Researcher: The target is translation initiation factor 5A from Haloarcula marismortui, and the site spans several strands and nearby loops.

Target sequence: MAREQTEVRELDEGSYVMIEDTPCKINSYSTAKPGKHGSAKARIDAKGVFDGKKRSLSQPVDAKVWVPIVNRKQGQVVSTDGNDAQVMDLDTYDTFTMRVPEDIDLQPDDEIEYLQYEEQRKITRS

Starting minibinder: GREYTEEEKLEVRIEALKMAHKYRREGIEPSKEEAREYLRALRKLRGRLSRTIREFIRYLERKLAQ

Structure prediction before any mutation:
Amino acid sequence: MAREQTEVRELDEGSYVMIEDTPCKINSYSTAKPGKHGSAKARIDAKGVFDGKKRSLSQPVDAKVWVPIVNRKQGQVVSTDGNDAQVMDLDTYDTFTMRVPEDIDLQPDDEIEYLQYEEQRKITRS
Amino acid sequence: GREYTEEEKLEVRIEALKMAHKYRREGIEPSKEEAREYLRALRKLRGRLSRTIREFIRYLERKLAQ
Repeated sequence: MAREQTEVRELDEGSYVMIEDTPCKINSYSTAKPGKHGSAKARIDAKGVFDGKKRSLSQPVDAKVWVPIVNRKQGQVVSTDGNDAQVMDLDTYDTFTMRVPEDIDLQPDDEIEYLQYEEQRKITRS
Repeated sequence: GREYTEEEKLEVRIEALKMAHKYRREGIEPSKEEAREYLRALRKLRGRLSRTIREFIRYLERKLAQ
């Protein structure tokens, strides 16, 4: 199962959430109660995990949303080619091409962490 | 033999690294015939090899010397 349902109130900064069918990471989460008789509403600003695009969501705190199951995986760099690296997953031994983060100098043999959601993969900077 | 294309060099590295991890992490060993095949392919690579692959080469050489 690639996603789970929850209520907006369970989210916070740093949580993952699906917005426009896209896995995003929350940058800003705030709530306000528009009147004394309604549910509080949350305003969420987020950034696509893999595409880097800004997205937002405004929903009552008891609304249902999907949370992507983003896997953290371990890999080893096989080779690099310009802005890309070939990375072998250390559990499955499958190899994938991933974009090299601009501020990281990767070399063959480096062990790295990457995020995966379905067929999308991204080397983490840490 | 002819020189490997860049794609073939990548495939040789991938296969060698995969087998090195199977050996190191799971104790899975190649046969002597497979070891010869790995060494033949790895000898055609030019340039600097990663530490993991170099250690695997040393293991393969010791295995074939037994």

How do they meet?

Modeller: All structures and binding outcomes here are computed, not measured. Binder helix 1 lies across the target's Q76, V78, Q86, M88 and Y93, while the start of helix 3 meets D109. Residues numbered up to 66 in this discussion are the binder's, and higher ones are the target's.

Researcher: In helix 1, K18 rests on target M88 and Y93, and K22 on Y93. Before I order K18L with K22F, does it hurt binding?

Modeller: Yes, predicted binding suffers, so the starting sequence remains our working design. The mutant has no reliable pose, and extra hydrophobicity around Y93 seems insufficient by itself.

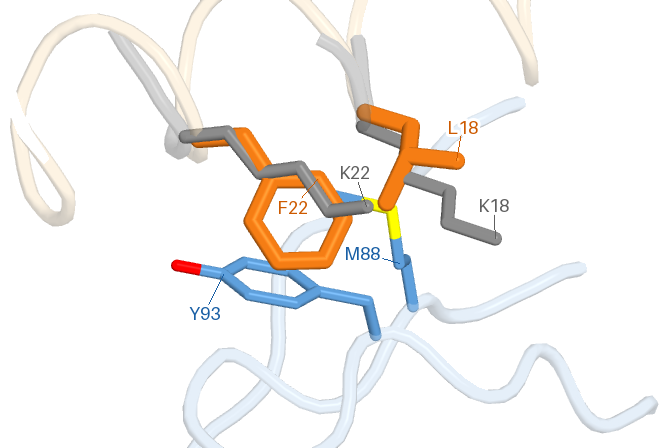
K18L and K22F beside target M88 and Y93, with old side chains gray, new ones orange and target residues blue. Only one of the repeated predictions is pictured each time, with dashes for its possible hydrogen bonds; the text goes by what most predictions agree on, which may be fewer bonds.

Researcher: H21 hydrogen-bonds to target Q76 and touches L90 and Y93, while E26 hydrogen-bonds to Y93. Would dropping H21I with E26D mean missing a better binder?

Modeller: No, predicted binding declines sharply, and the placement is uncertain. Aspartate may fall short of Y93, and beta-branched isoleucine is less suited to helices.

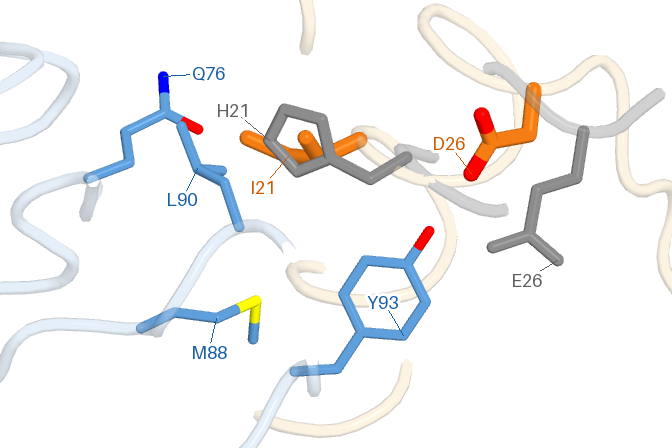
H21I and E26D overlaid on the earlier pose, near target Q76, M88, L90 and Y93.

Researcher: At those same positions, does H21S with E26M bind more or less avidly than the working design?

Modeller: Far less avidly in the prediction, with no dependable pose. Serine may cover too little surface, and methionine cannot replace glutamate's hydrogen bond.

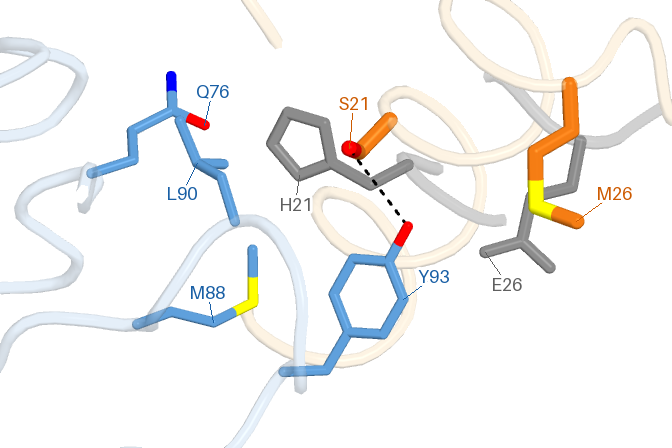
H21S and E26M near target Q76, M88, L90 and Y93.

Researcher: Also in helix 1, L10 leans on target Q86, and R25 forms a salt bridge with D91. Would L10K with R25F disrupt binding?

Modeller: Yes, modelled binding weakens. The new contacts are unclear, but losing the charge pair could contribute.

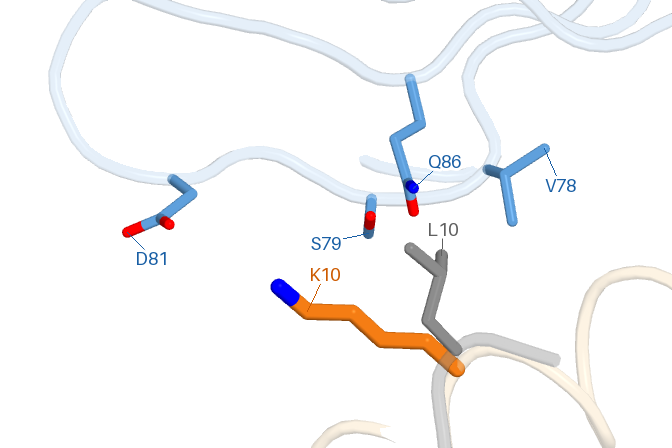
L10K near target V78, S79, D81 and Q86.

Researcher: What does L10R with K22N, replacing the residues against target Q86 and Y93, do to affinity?

Modeller: It reduces predicted affinity and leaves the pose unsettled. Asparagine may lack the reach to lie along Y93's ring.

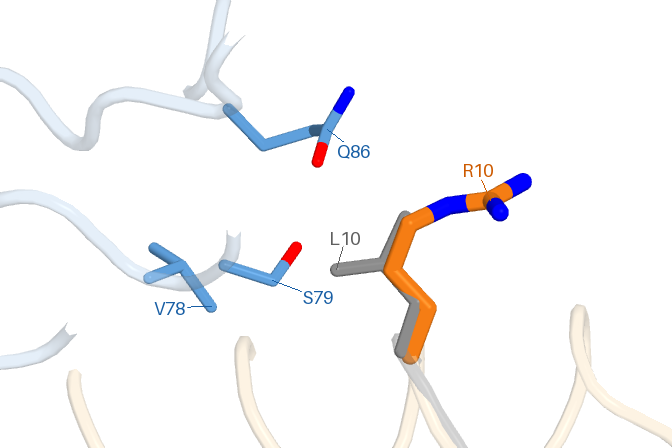
L10R overlaid on the earlier pose, near target V78, S79 and Q86.

Researcher: L10 touches target Q86, and L17, mid-helix, sits against Q76 and M88. After L10M with L17S, how well does it bind?

Modeller: Less well, the prediction suggests, without a clear placement. Small, polar serine probably gives up nonpolar contact with M88.

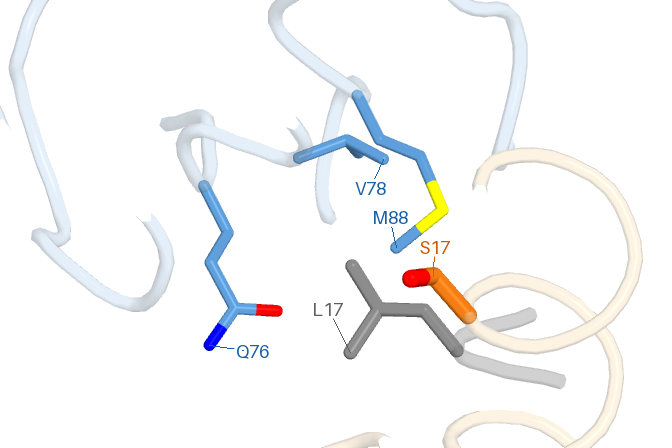
L17S near target Q76, V78 and M88.

Researcher: L10K with R25L again replaces the partners of target Q86 and D91. Before it goes on the order sheet, does it hurt?

Modeller: Yes, predicted binding suffers badly, and no trustworthy pose emerges. Both mutants with a hydrophobic residue at 25 also carry L10K, so either position could be responsible.

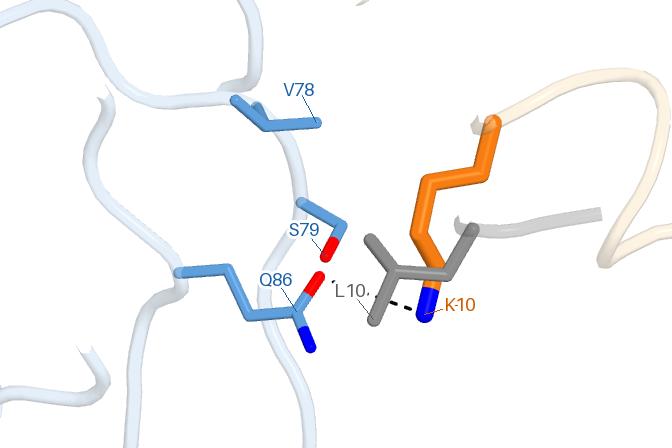
L10K near target V78, S79 and Q86.

Researcher: H21 sits among target Q76, L90 and Y93, and loop residue S50 touches D109. Would I miss anything by dropping H21F with S50A?

Modeller: No, computed binding falls steeply. The geometry is unresolved, but phenylalanine may be too bulky, and alanine removes a hydroxyl near a carboxylate.

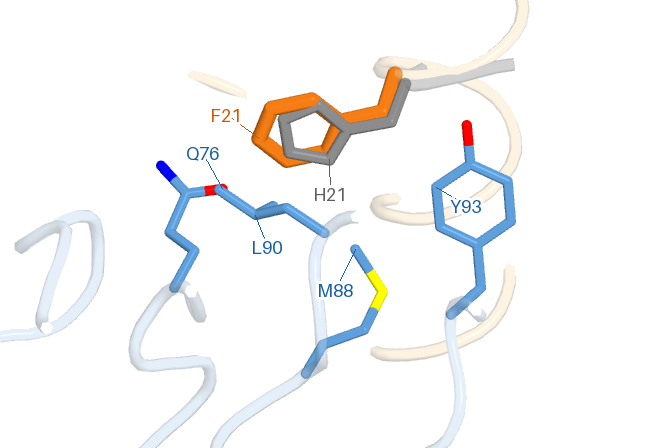
H21F near target Q76, M88, L90 and Y93.

Researcher: L10 contacts target Q86, and R51 in helix 3 makes a backbone hydrogen bond to D109. Does L10G with R51L bind more or less avidly?

Modeller: Much less avidly, as modelled, with no firm placement. Glycine may loosen helix 1, while leucine removes a positive charge near acidic D109.

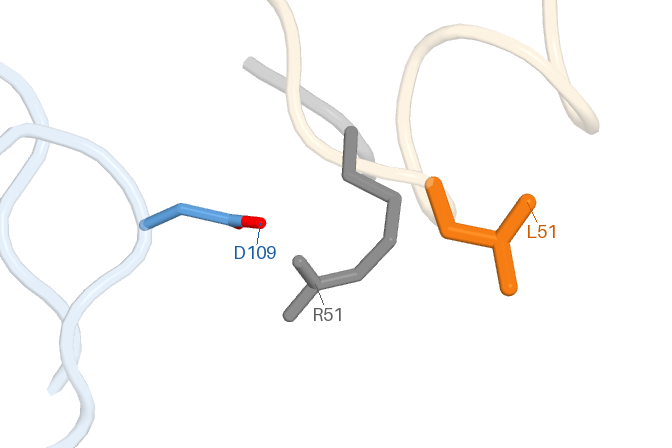
R51L overlaid on the earlier pose, beside target D109.

Researcher: H21 hydrogen-bonds to target Q76, and K22 lies against Y93. Would H21L with K22M disrupt binding?

Modeller: No, it greatly enhances predicted binding and becomes the working design. L21 rests against Q76 and M22 against Y93. Binder L17 trades Q76 for V78, and S50 now hydrogen-bonds to D109. These helix-friendly, nonpolar side chains may seat the helix better, though neither can take sole credit.

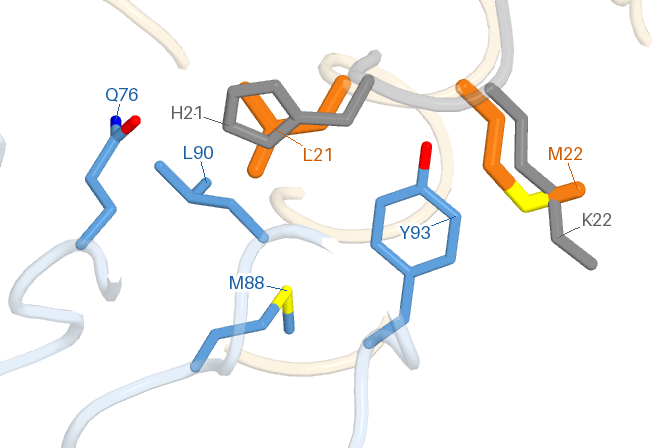
H21L and K22M near target Q76, M88, L90 and Y93.

Researcher: In helix 1, E11 has no lasting target contact, while L17 touches V78 and M88. What does E11Q with L17M do to affinity?

Modeller: It greatly reduces predicted affinity. With the pose in doubt, the contacts offer no explanation.

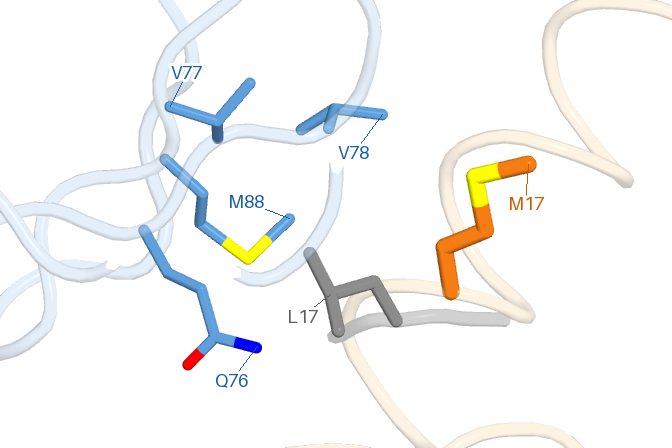
L17M overlaid on the earlier pose, near target Q76, V77, V78 and M88.

Researcher: R13 only grazes target V78, one turn from L17 on V78 and M88. How well does it bind after R13L with L17M?

Modeller: Better, by the prediction, so both mutations join the working design. L13 still just brushes V78, and M17 keeps V78 and M88. Binder R25 gains contact with L90, while I14 loses V78. Since L17M appears in both a loss and a gain, its companion mutation probably matters.

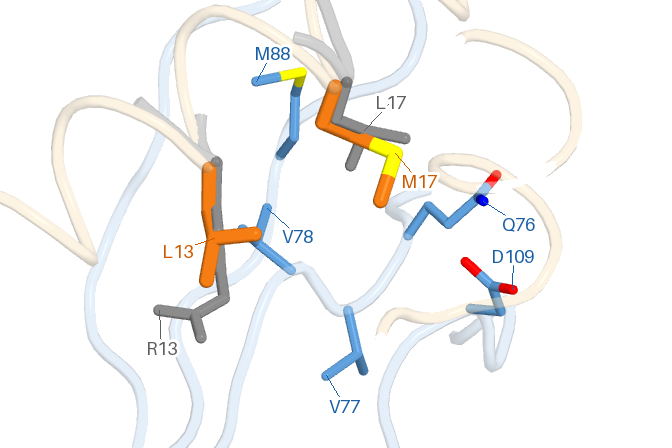
R13L and L17M near target Q76, V77, V78, M88 and D109.

Researcher: Neither E3, in the opening loop, nor R58, in helix 3, steadily touches the target. Before I order E3P with R58E, does it hurt binding?

Modeller: Yes, predicted binding suffers severely, and the placement becomes unreliable. Direct contacts don't explain it, though the binder's fold or charge balance might.

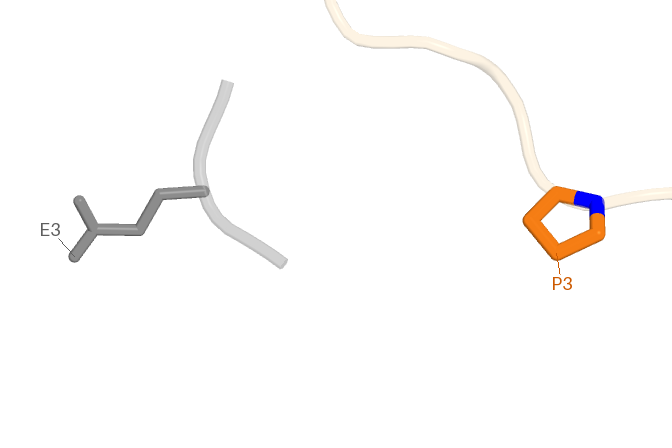
E3P overlaid on the earlier pose.

Researcher: K44 in helix 2, like E3, lacks a steady target partner. Would skipping E3P with K44R mean missing a better binder?

Modeller: No, expected binding declines sharply. Neither new residue engages the target, yet the binder shifts. Its E6 hydrogen-bonds to T97, K9 pairs with D81, L10 moves from Q86 to T95, and K18 leaves M88 and Y93. Proline, shared with the previous mutant, is a suspect but is never tested alone.

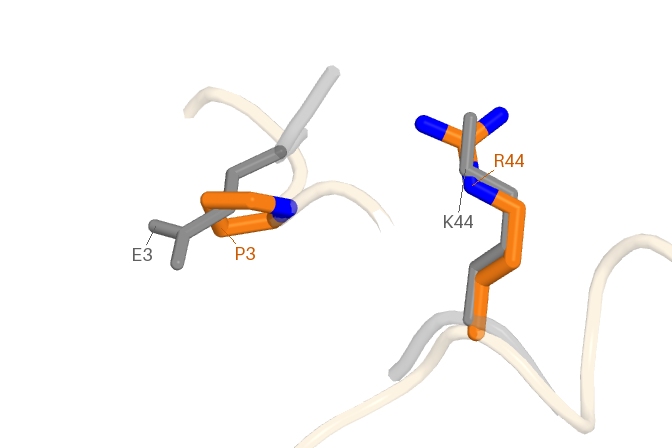
E3P and K44R, with the old binder overlaid on the new pose.

Researcher: R24 in helix 1 skims target Q76, and R51 has its backbone bond to D109. Does R24L with R51N bind more or less avidly?

Modeller: Far less avidly in the prediction, without a settled pose. As with R51L, losing positive charge near D109 may matter, though both come with a second mutation.

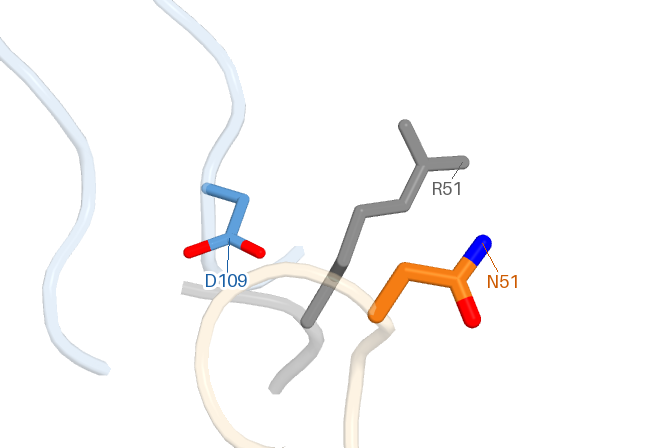
R51N overlaid on the earlier pose, beside target D109.

Researcher: K32 and E37 in helix 2 make no consistent target contact. Would K32R with E37A disrupt binding?

Modeller: No, predicted binding looks about the same, and the working design stays. Both positions remain off the interface, which probably explains the tolerance.

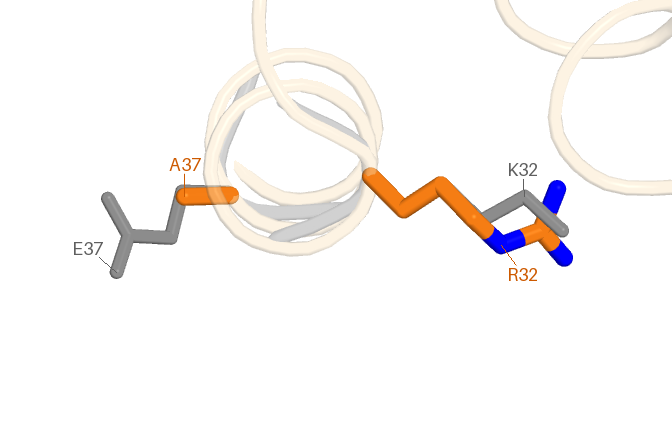
K32R and E37A in close-up.

Researcher: Loop residue L49, like E37, has no regular target partner. What does E37A with L49F do to affinity?

Modeller: It leaves computed affinity essentially alone and isn't carried forward. Neither new residue gains a steady contact, so the larger ring apparently adds little.

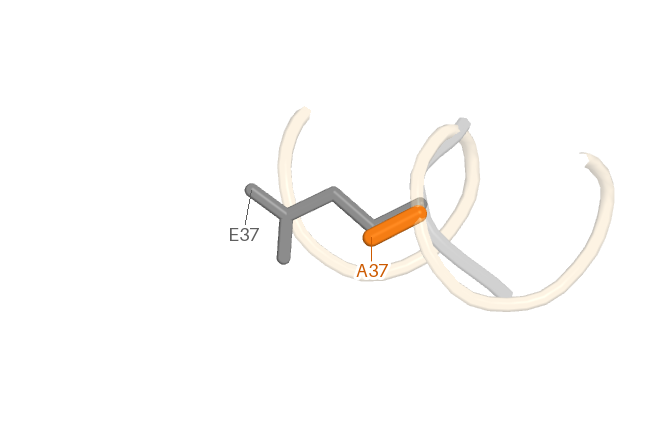
E37A in close-up.

Researcher: K18 lies on target M88 and Y93, while R25 now touches L90 and hydrogen-bonds to its backbone. After K18S with R25A, how well does it bind?

Modeller: Much less well, according to the prediction. Both positions lose their contacts, and the binder sits differently. The short replacements probably cannot reach across.

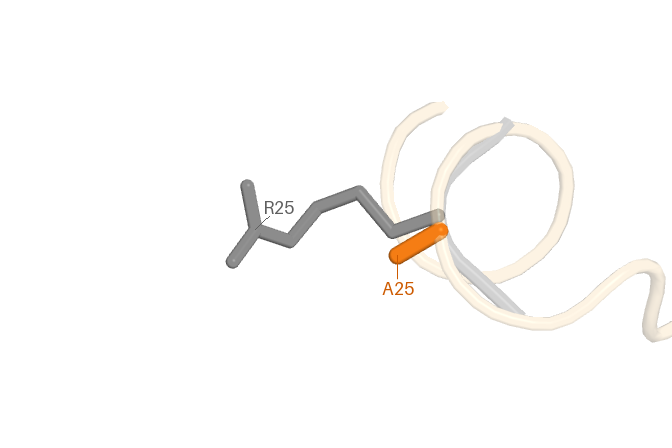
R25A, with the old binder overlaid on the new pose.

Researcher: Which design is best overall?

Modeller: The one carrying R13L, L17M, H21L and K22M. It is predicted to bind far better than the start, with a confidently modelled interface.

Final sequence: GREYTEEEKLEVLIEAMKMALMYRREGIEPSKEEAREYLRALRKLRGRLSRTIREFIRYLERKLAQ

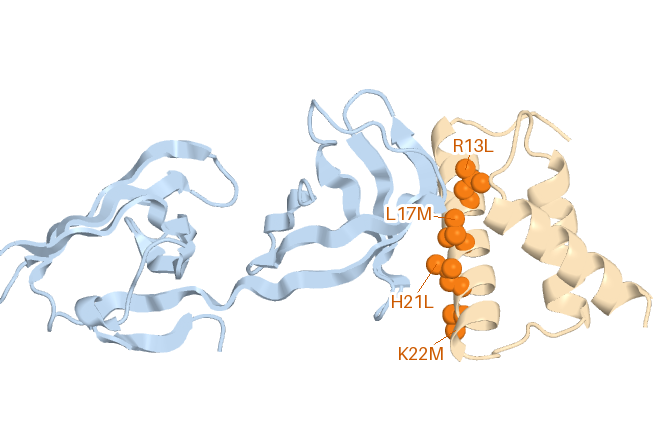
The final complex, with the target pale blue, the binder pale orange and side chains changed from the start as orange spheres.

Researcher: So what does this target want from a binder?

Modeller: The predictions favor a helix with a nonpolar, nonaromatic centre: binder M17 on target V78 and M88, L21 on Q76 and Y93, and M22 on Y93. L10 and I14 extend that face to Q86 and T95. Long, charged side chains border it, with K18 along M88 and Y93, R25 bonding to L90's backbone, and E26 bonding to Y93. At a second, polar anchor, binder S50, R51 and T52 hydrogen-bond to target D109, with T52 also reaching Q76.

Because the mutations come in pairs, rules for single positions are tentative. Still, the predictions argue against shortening 18, 25 or 26, replacing L10 or R51, or putting proline at 3.